The target was a bacterial protein containing the C-terminal domain of the DNA mimic DMP19. Its binding site was a mostly helical surface with adjoining loops, where exposed nonpolar side chains lay among polar and charged ones.

Target sequence: MDKQEVAELVKVMEDEVNKGGFHQFFYNNAGDNTMEIIQALETIGALKMADIVKRAASMFPGGIPPKDRFVRQRILLANFPHAVAFESLNNEFFDYPDNLSSLVKRHLQQG

The starting design, a 71-residue minibinder: MSKEEKFAELLAFLIAQIFVFGENFLLSIAYRKRRKEKNGEPFTEEDFRELFEDFLKYIREAISDFFDEVA

Helix 1 of the binder supplied most of the initial interface, meeting target residues that included Y27, L77, H82 and F94, while helix 2 reached target K19 and N28. All structures and outcomes described here came from computation, not from experiment.

## Round 1: Y31->T

After Y31->T, predicted affinity fell below that of the starting design. On binder helix 1, the tyrosine had rested against target G20 and F94 and hydrogen-bonded to N90. Threonine was probably too short to span these residues, and the variant could not be placed reliably.

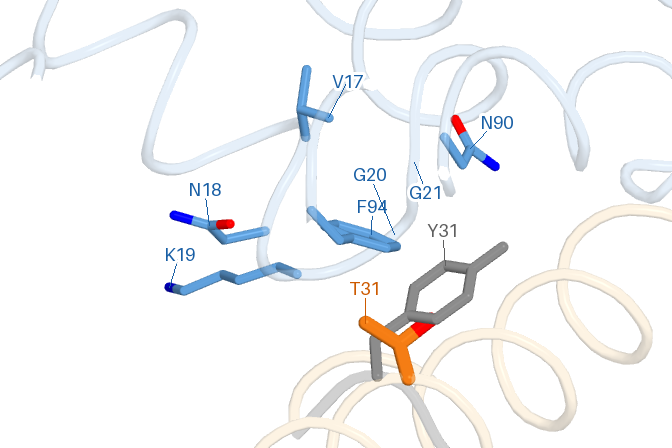
Y31->T near target G20, N90 and F94, with the old side chain gray, the new one orange and target residues blue. In every panel, a dashed line is a polar contact in that particular model; the description keeps to bonds found in a majority of the models.

## Round 2: R34->L

With R34->L, modelled binding went down. This helix 1 arginine had hydrogen-bonded to target N91 and leaned on F94. Leucine offered less reach and no polar tip, which may explain why no dependable complex emerged.

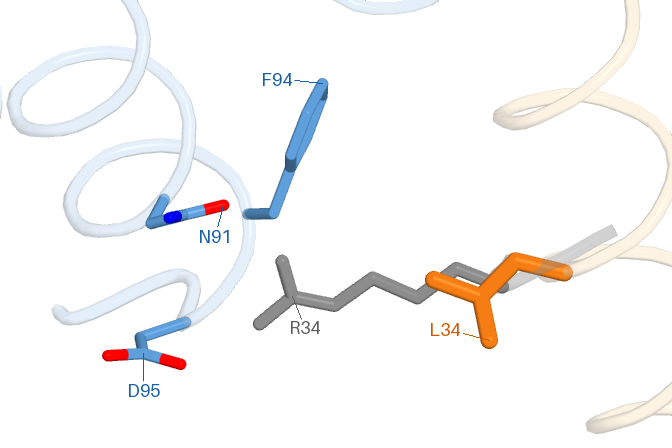
R34->L beside target N91, F94 and D95.

## Round 3: D54->P

The predicted effect of D54->P was reduced target engagement. The aspartate, on binder helix 2, had formed a salt bridge with target K19. Proline removed the charge and may also have distorted the helix, since it lacks a backbone NH. The binder's placement became uncertain.

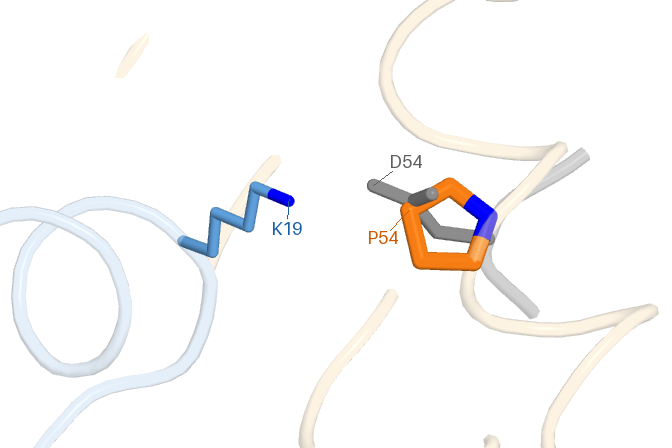
D54->P near target K19, with the variant laid onto the earlier design's pose.

## Round 4: E23->R

For the binder carrying E23->R, association was predicted to be less favorable. From helix 1, the glutamate had lain against target H82 and hydrogen-bonded to both that residue and the A83 backbone. Arginine, a donor where there had been an acceptor, plausibly could not replace those bonds, and no clear binding mode was found.

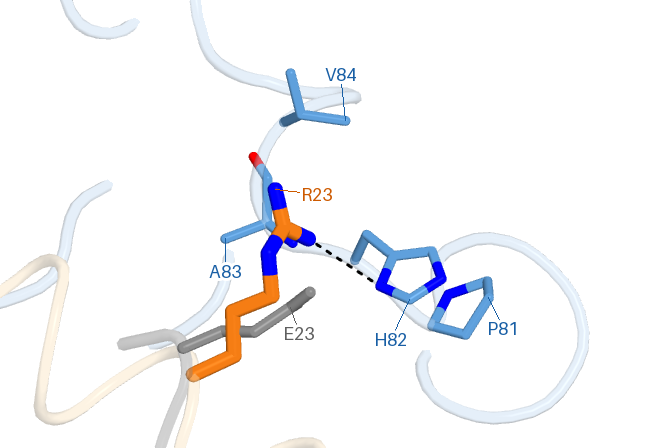
E23->R beside target P81, H82, A83 and V84.

## Round 5: L10->F

Weaker binding was computed for L10->F. The helix 1 leucine had only grazed target R74, yet the variant had no trustworthy position on the target. So marginal a contact did not explain the loss.

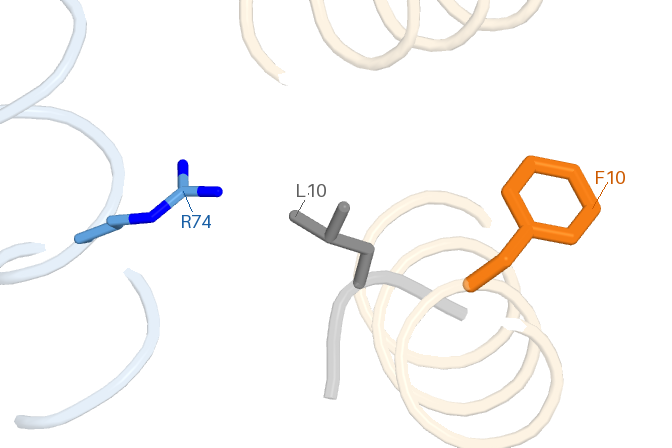
L10->F near target R74, with the variant superimposed on the earlier design's pose.

## Round 6: R34->Y

Carrying R34->Y, the binder formed a weaker predicted interaction than the best design so far. In principle, tyrosine could both pack and hydrogen-bond, as arginine had with target F94 and N91, but its complex was poorly defined. Together with the leucine result, this suggested a need for arginine's charge or flexible reach.

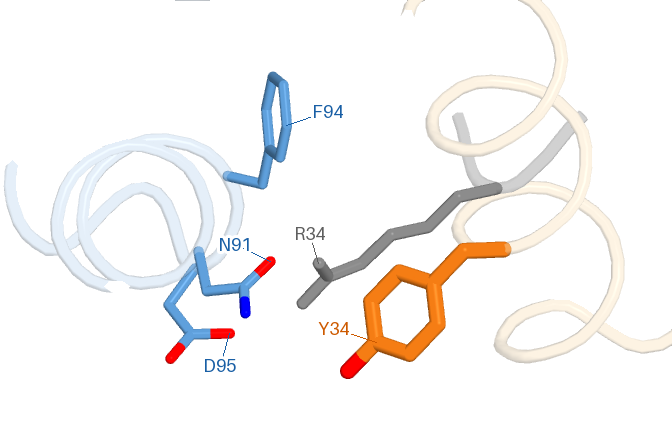
R34->Y beside target N91, F94 and D95.

## Round 7: E23->F

Following E23->F, predicted affinity stayed about the same. Phenylalanine gave up the hydrogen bonds to target H82 and A83 and settled against target F80, while binder L27 lost touch with target A83. The new aromatic packing may have offset these losses. The edit was not kept.

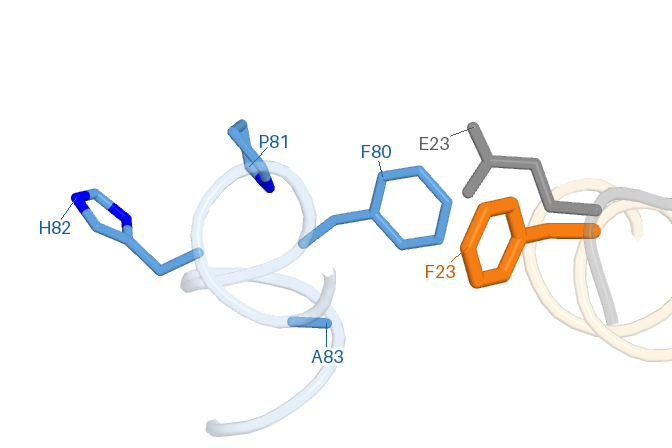
E23->F among target F80, P81, H82 and A83.

## Round 8: Y31->S

With Y31->S, modelled binding dropped. Like threonine, serine left the binder without a convincing placement. A hydroxyl so close to the backbone apparently could not stand in for tyrosine's contacts with target G20, N90 and F94.

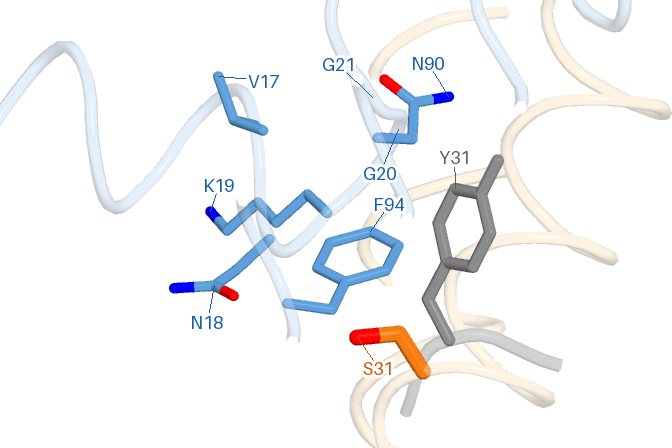
Y31->S near target G20, N90 and F94.

## Round 9: D54->I

D54->I reduced predicted engagement of the target. Isoleucine could not form aspartate's salt bridge with target K19, and the bound arrangement was again in doubt. This hinted that proline's earlier loss had involved the missing polar group, whatever it did to the helix.

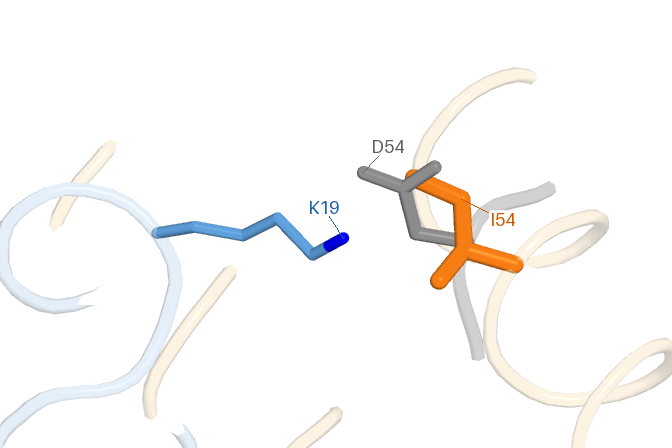
D54->I beside target K19.

## Round 10: Y31->R

With Y31->R, predicted association was strongly favored over the starting design, until then still the best. Arginine retained the packing against target F94 and traded the N90 hydrogen bond for one to the G20 backbone, plus a salt bridge with target E87. Its long stem and charged tip probably suited a spot where an aromatic ring and an acid lay close together.

Elsewhere, binder A16 gained contact with target L77, and binder V20 shifted from that leucine to target P81 and A83. Binder Q17 lost its hydrogen bond to target Y27, and binder R34 its packing against target F94. The edit was carried forward.

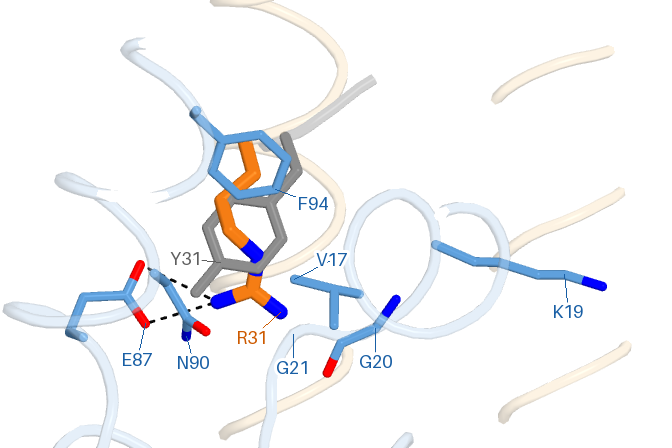
Y31->R among target G20, E87, N90 and F94.

## Round 11: R31->N

After R31->N, predicted affinity fell far below that of the best design so far. The model gave no reliable complex. Short, neutral asparagine could not reproduce the salt bridge to target E87 and probably struggled to reach G20 and F94, echoing the other small residues tried here.

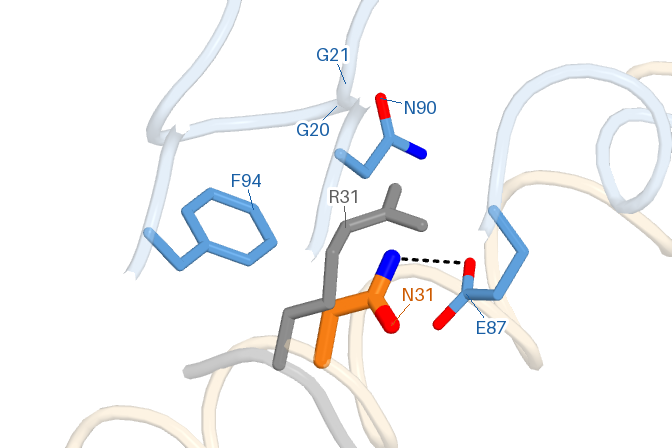
R31->N near target G20, E87 and F94.

## Round 12: E23->L

With E23->L, modelled binding went down sharply. Leucine could not make glutamate's hydrogen bonds to target H82 and A83, and the binder's position was unresolved. Unlike phenylalanine, tested before R31 was introduced, it may have been too small to compensate against target F80.

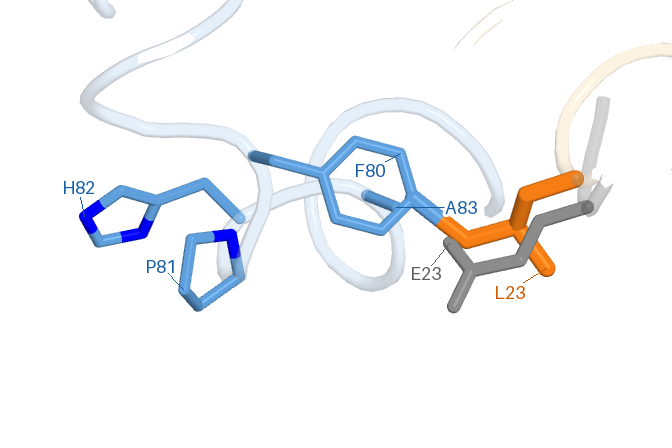
E23->L beside target F80, H82 and A83.

## Round 13: D65->W

Weaker binding was computed for D65->W. The helix 2 aspartate had made no lasting target contact, whereas tryptophan lay against target F70. Binder E23 also gained packing against target A83 as binder V20 lost it. These changes did not clearly explain the decline, but they showed that an added contact need not help.

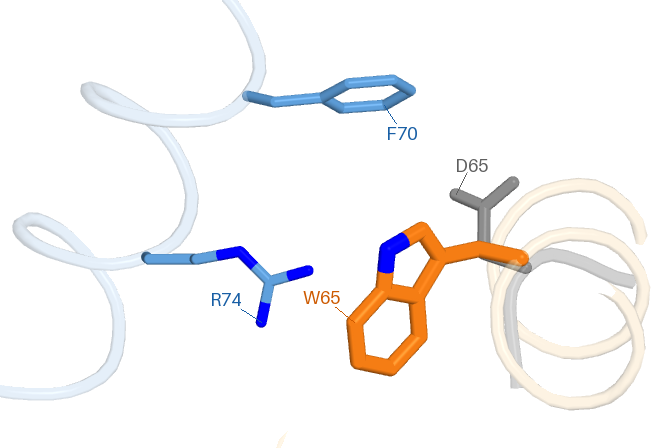
D65->W near target F70 and R74.

## Round 14: N24->K

Carrying N24->K, the binder formed a far weaker predicted interaction. The helix 1 asparagine had hydrogen-bonded to the target G20 backbone and touched A83. Lysine instead lay along target G20 and Q24, hydrogen-bonding to the latter.

Several shifts from round 10 reversed: binder Q17 regained its bond to target Y27, binder V20 left target A83 for L77, and binder A16 lost that leucine. Binder S28 also lost a hydrogen bond to the target K19 backbone. The longer side chain may have nudged the helix out of its better position.

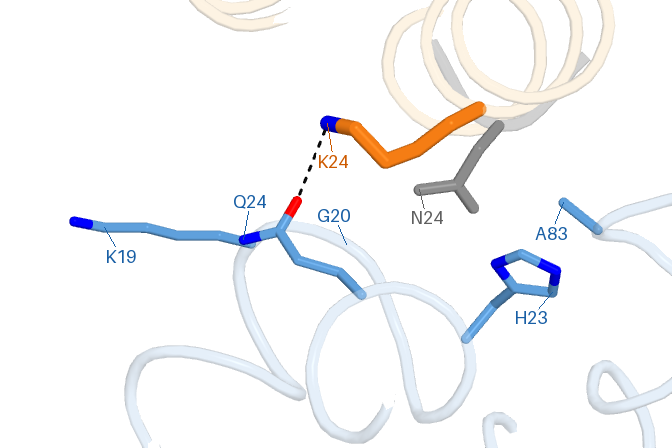
N24->K among target G20, Q24 and A83.

## Round 15: Y58->M

Y58->M greatly improved predicted engagement over the best design so far. On helix 2, methionine preserved tyrosine's packing against target Q24, Y27 and N28 while giving up the hydrogen bonds to Q24 and N28. Binder F13, N24 and R31 gained packing against target Q73, G20 and N90, respectively, although binder S28 lost its bond to the target K19 backbone.

A slimmer, more flexible side chain perhaps let both helices settle more snugly, outweighing the lost hydrogen bonds. The edit was carried forward alongside Y31->R.

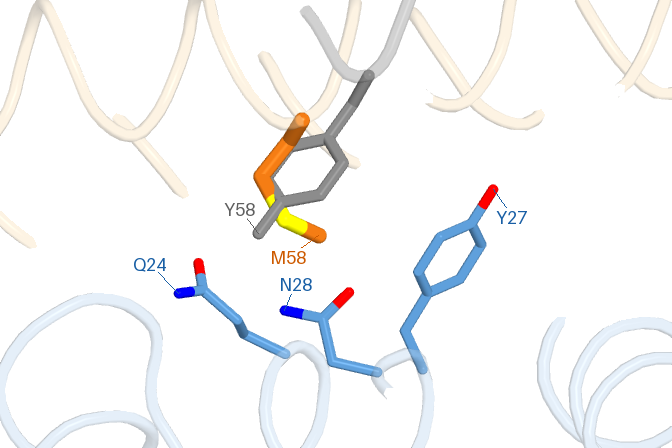
Y58->M beside target Q24, Y27 and N28.

## Round 16: D54->N

For the binder carrying D54->N, predicted association was on par with the best design so far. By now the aspartate was packing against target K19 and hydrogen-bonding to Q24, and asparagine did both, although binder R34 lost a salt bridge with target E87. In this setting, shape and polarity seemed to matter more than charge. The edit was not adopted.

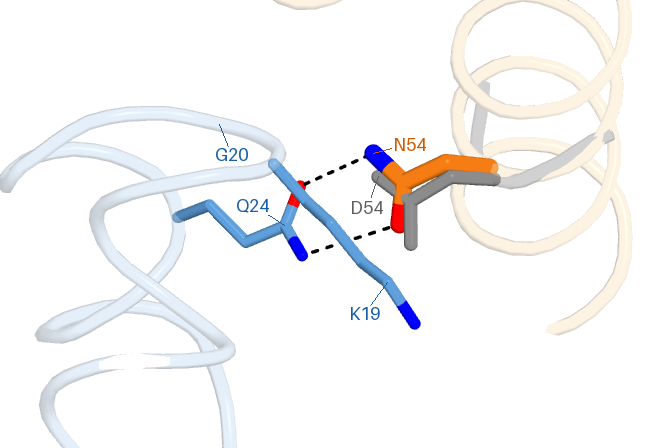
D54->N near target K19, G20 and Q24.

## Round 17: E61->D

Essentially unaltered binding was computed for E61->D. The helix 2 glutamate had merely brushed target N28, and the shorter aspartate made no persistent contact, so there was probably little to lose. Glutamate was retained.

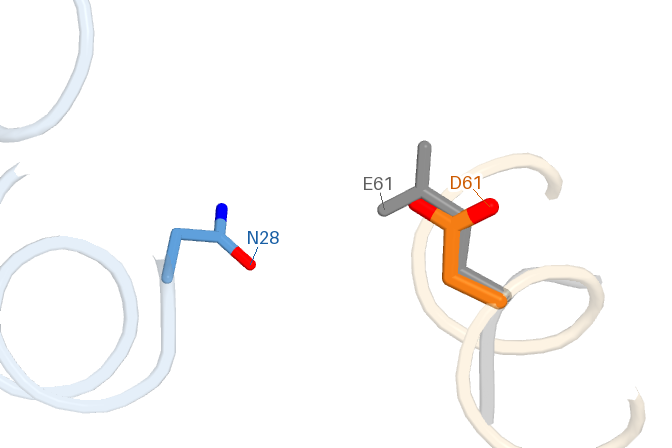
E61->D near target N28.

## Round 18: A16->L

Carrying A16->L, the binder roughly matched the best design so far in predicted binding. Both side chains rested on target L77 from helix 1, so the extra bulk found no new partner, and binder R34 lost its salt bridge with target E87. Alanine stayed.

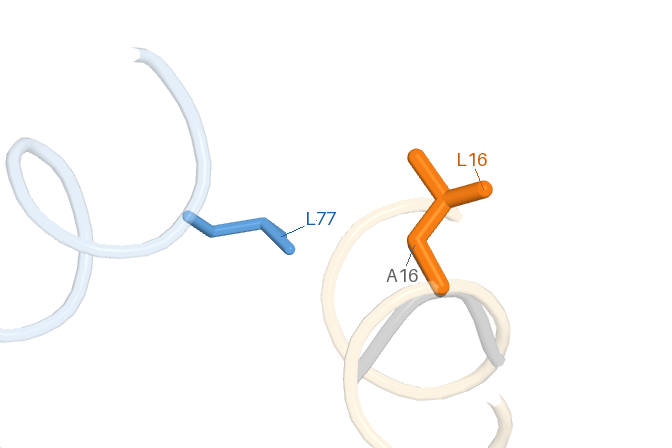
A16->L beside target L77.

The best design overall carried Y31->R/Y58->M. Its interface was modelled with confidence, and its predicted binding was far better than at the start.

Final sequence: MSKEEKFAELLAFLIAQIFVFGENFLLSIARRKRRKEKNGEPFTEEDFRELFEDFLKMIREAISDFFDEVA

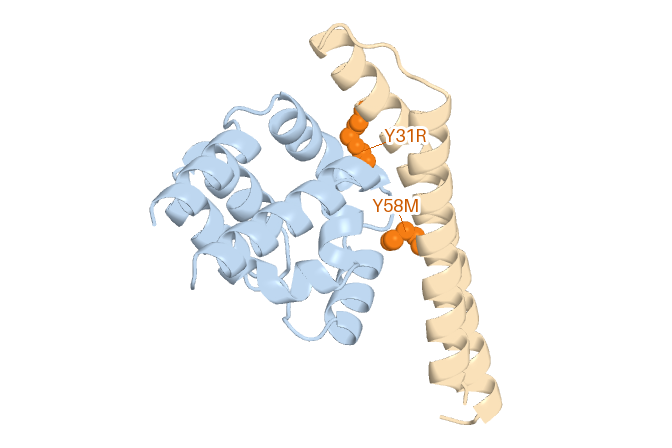
The final complex, with the target pale blue, the binder pale orange and the side chains changed by Y31->R/Y58->M as orange spheres.

For this target, the predictions favored a long, positive side chain at binder position 31, where arginine paired with target E87 and lay against N90 and F94. At binder position 58, they favored flexible methionine over tyrosine against target Q24, Y27 and N28. Binder F13, A16, V20, F21 and L27 supplied further packing across target H23, Y27, L77, P81 and A83, though only A16 was varied.

Among the binder's polar positions, the predictions supported arginine at 34, asparagine at 24 for the target G20 backbone, and aspartate or asparagine at 54 for target K19 and Q24. Glutamate at binder position 23 suited target H82 and A83, with phenylalanine comparable in the starting design. On the binder, they argued against short residues at 31, leucine or tyrosine at 34, arginine or leucine at 23, lysine at 24, proline or isoleucine at 54, and the bulky aromatics tried at 10 and 65.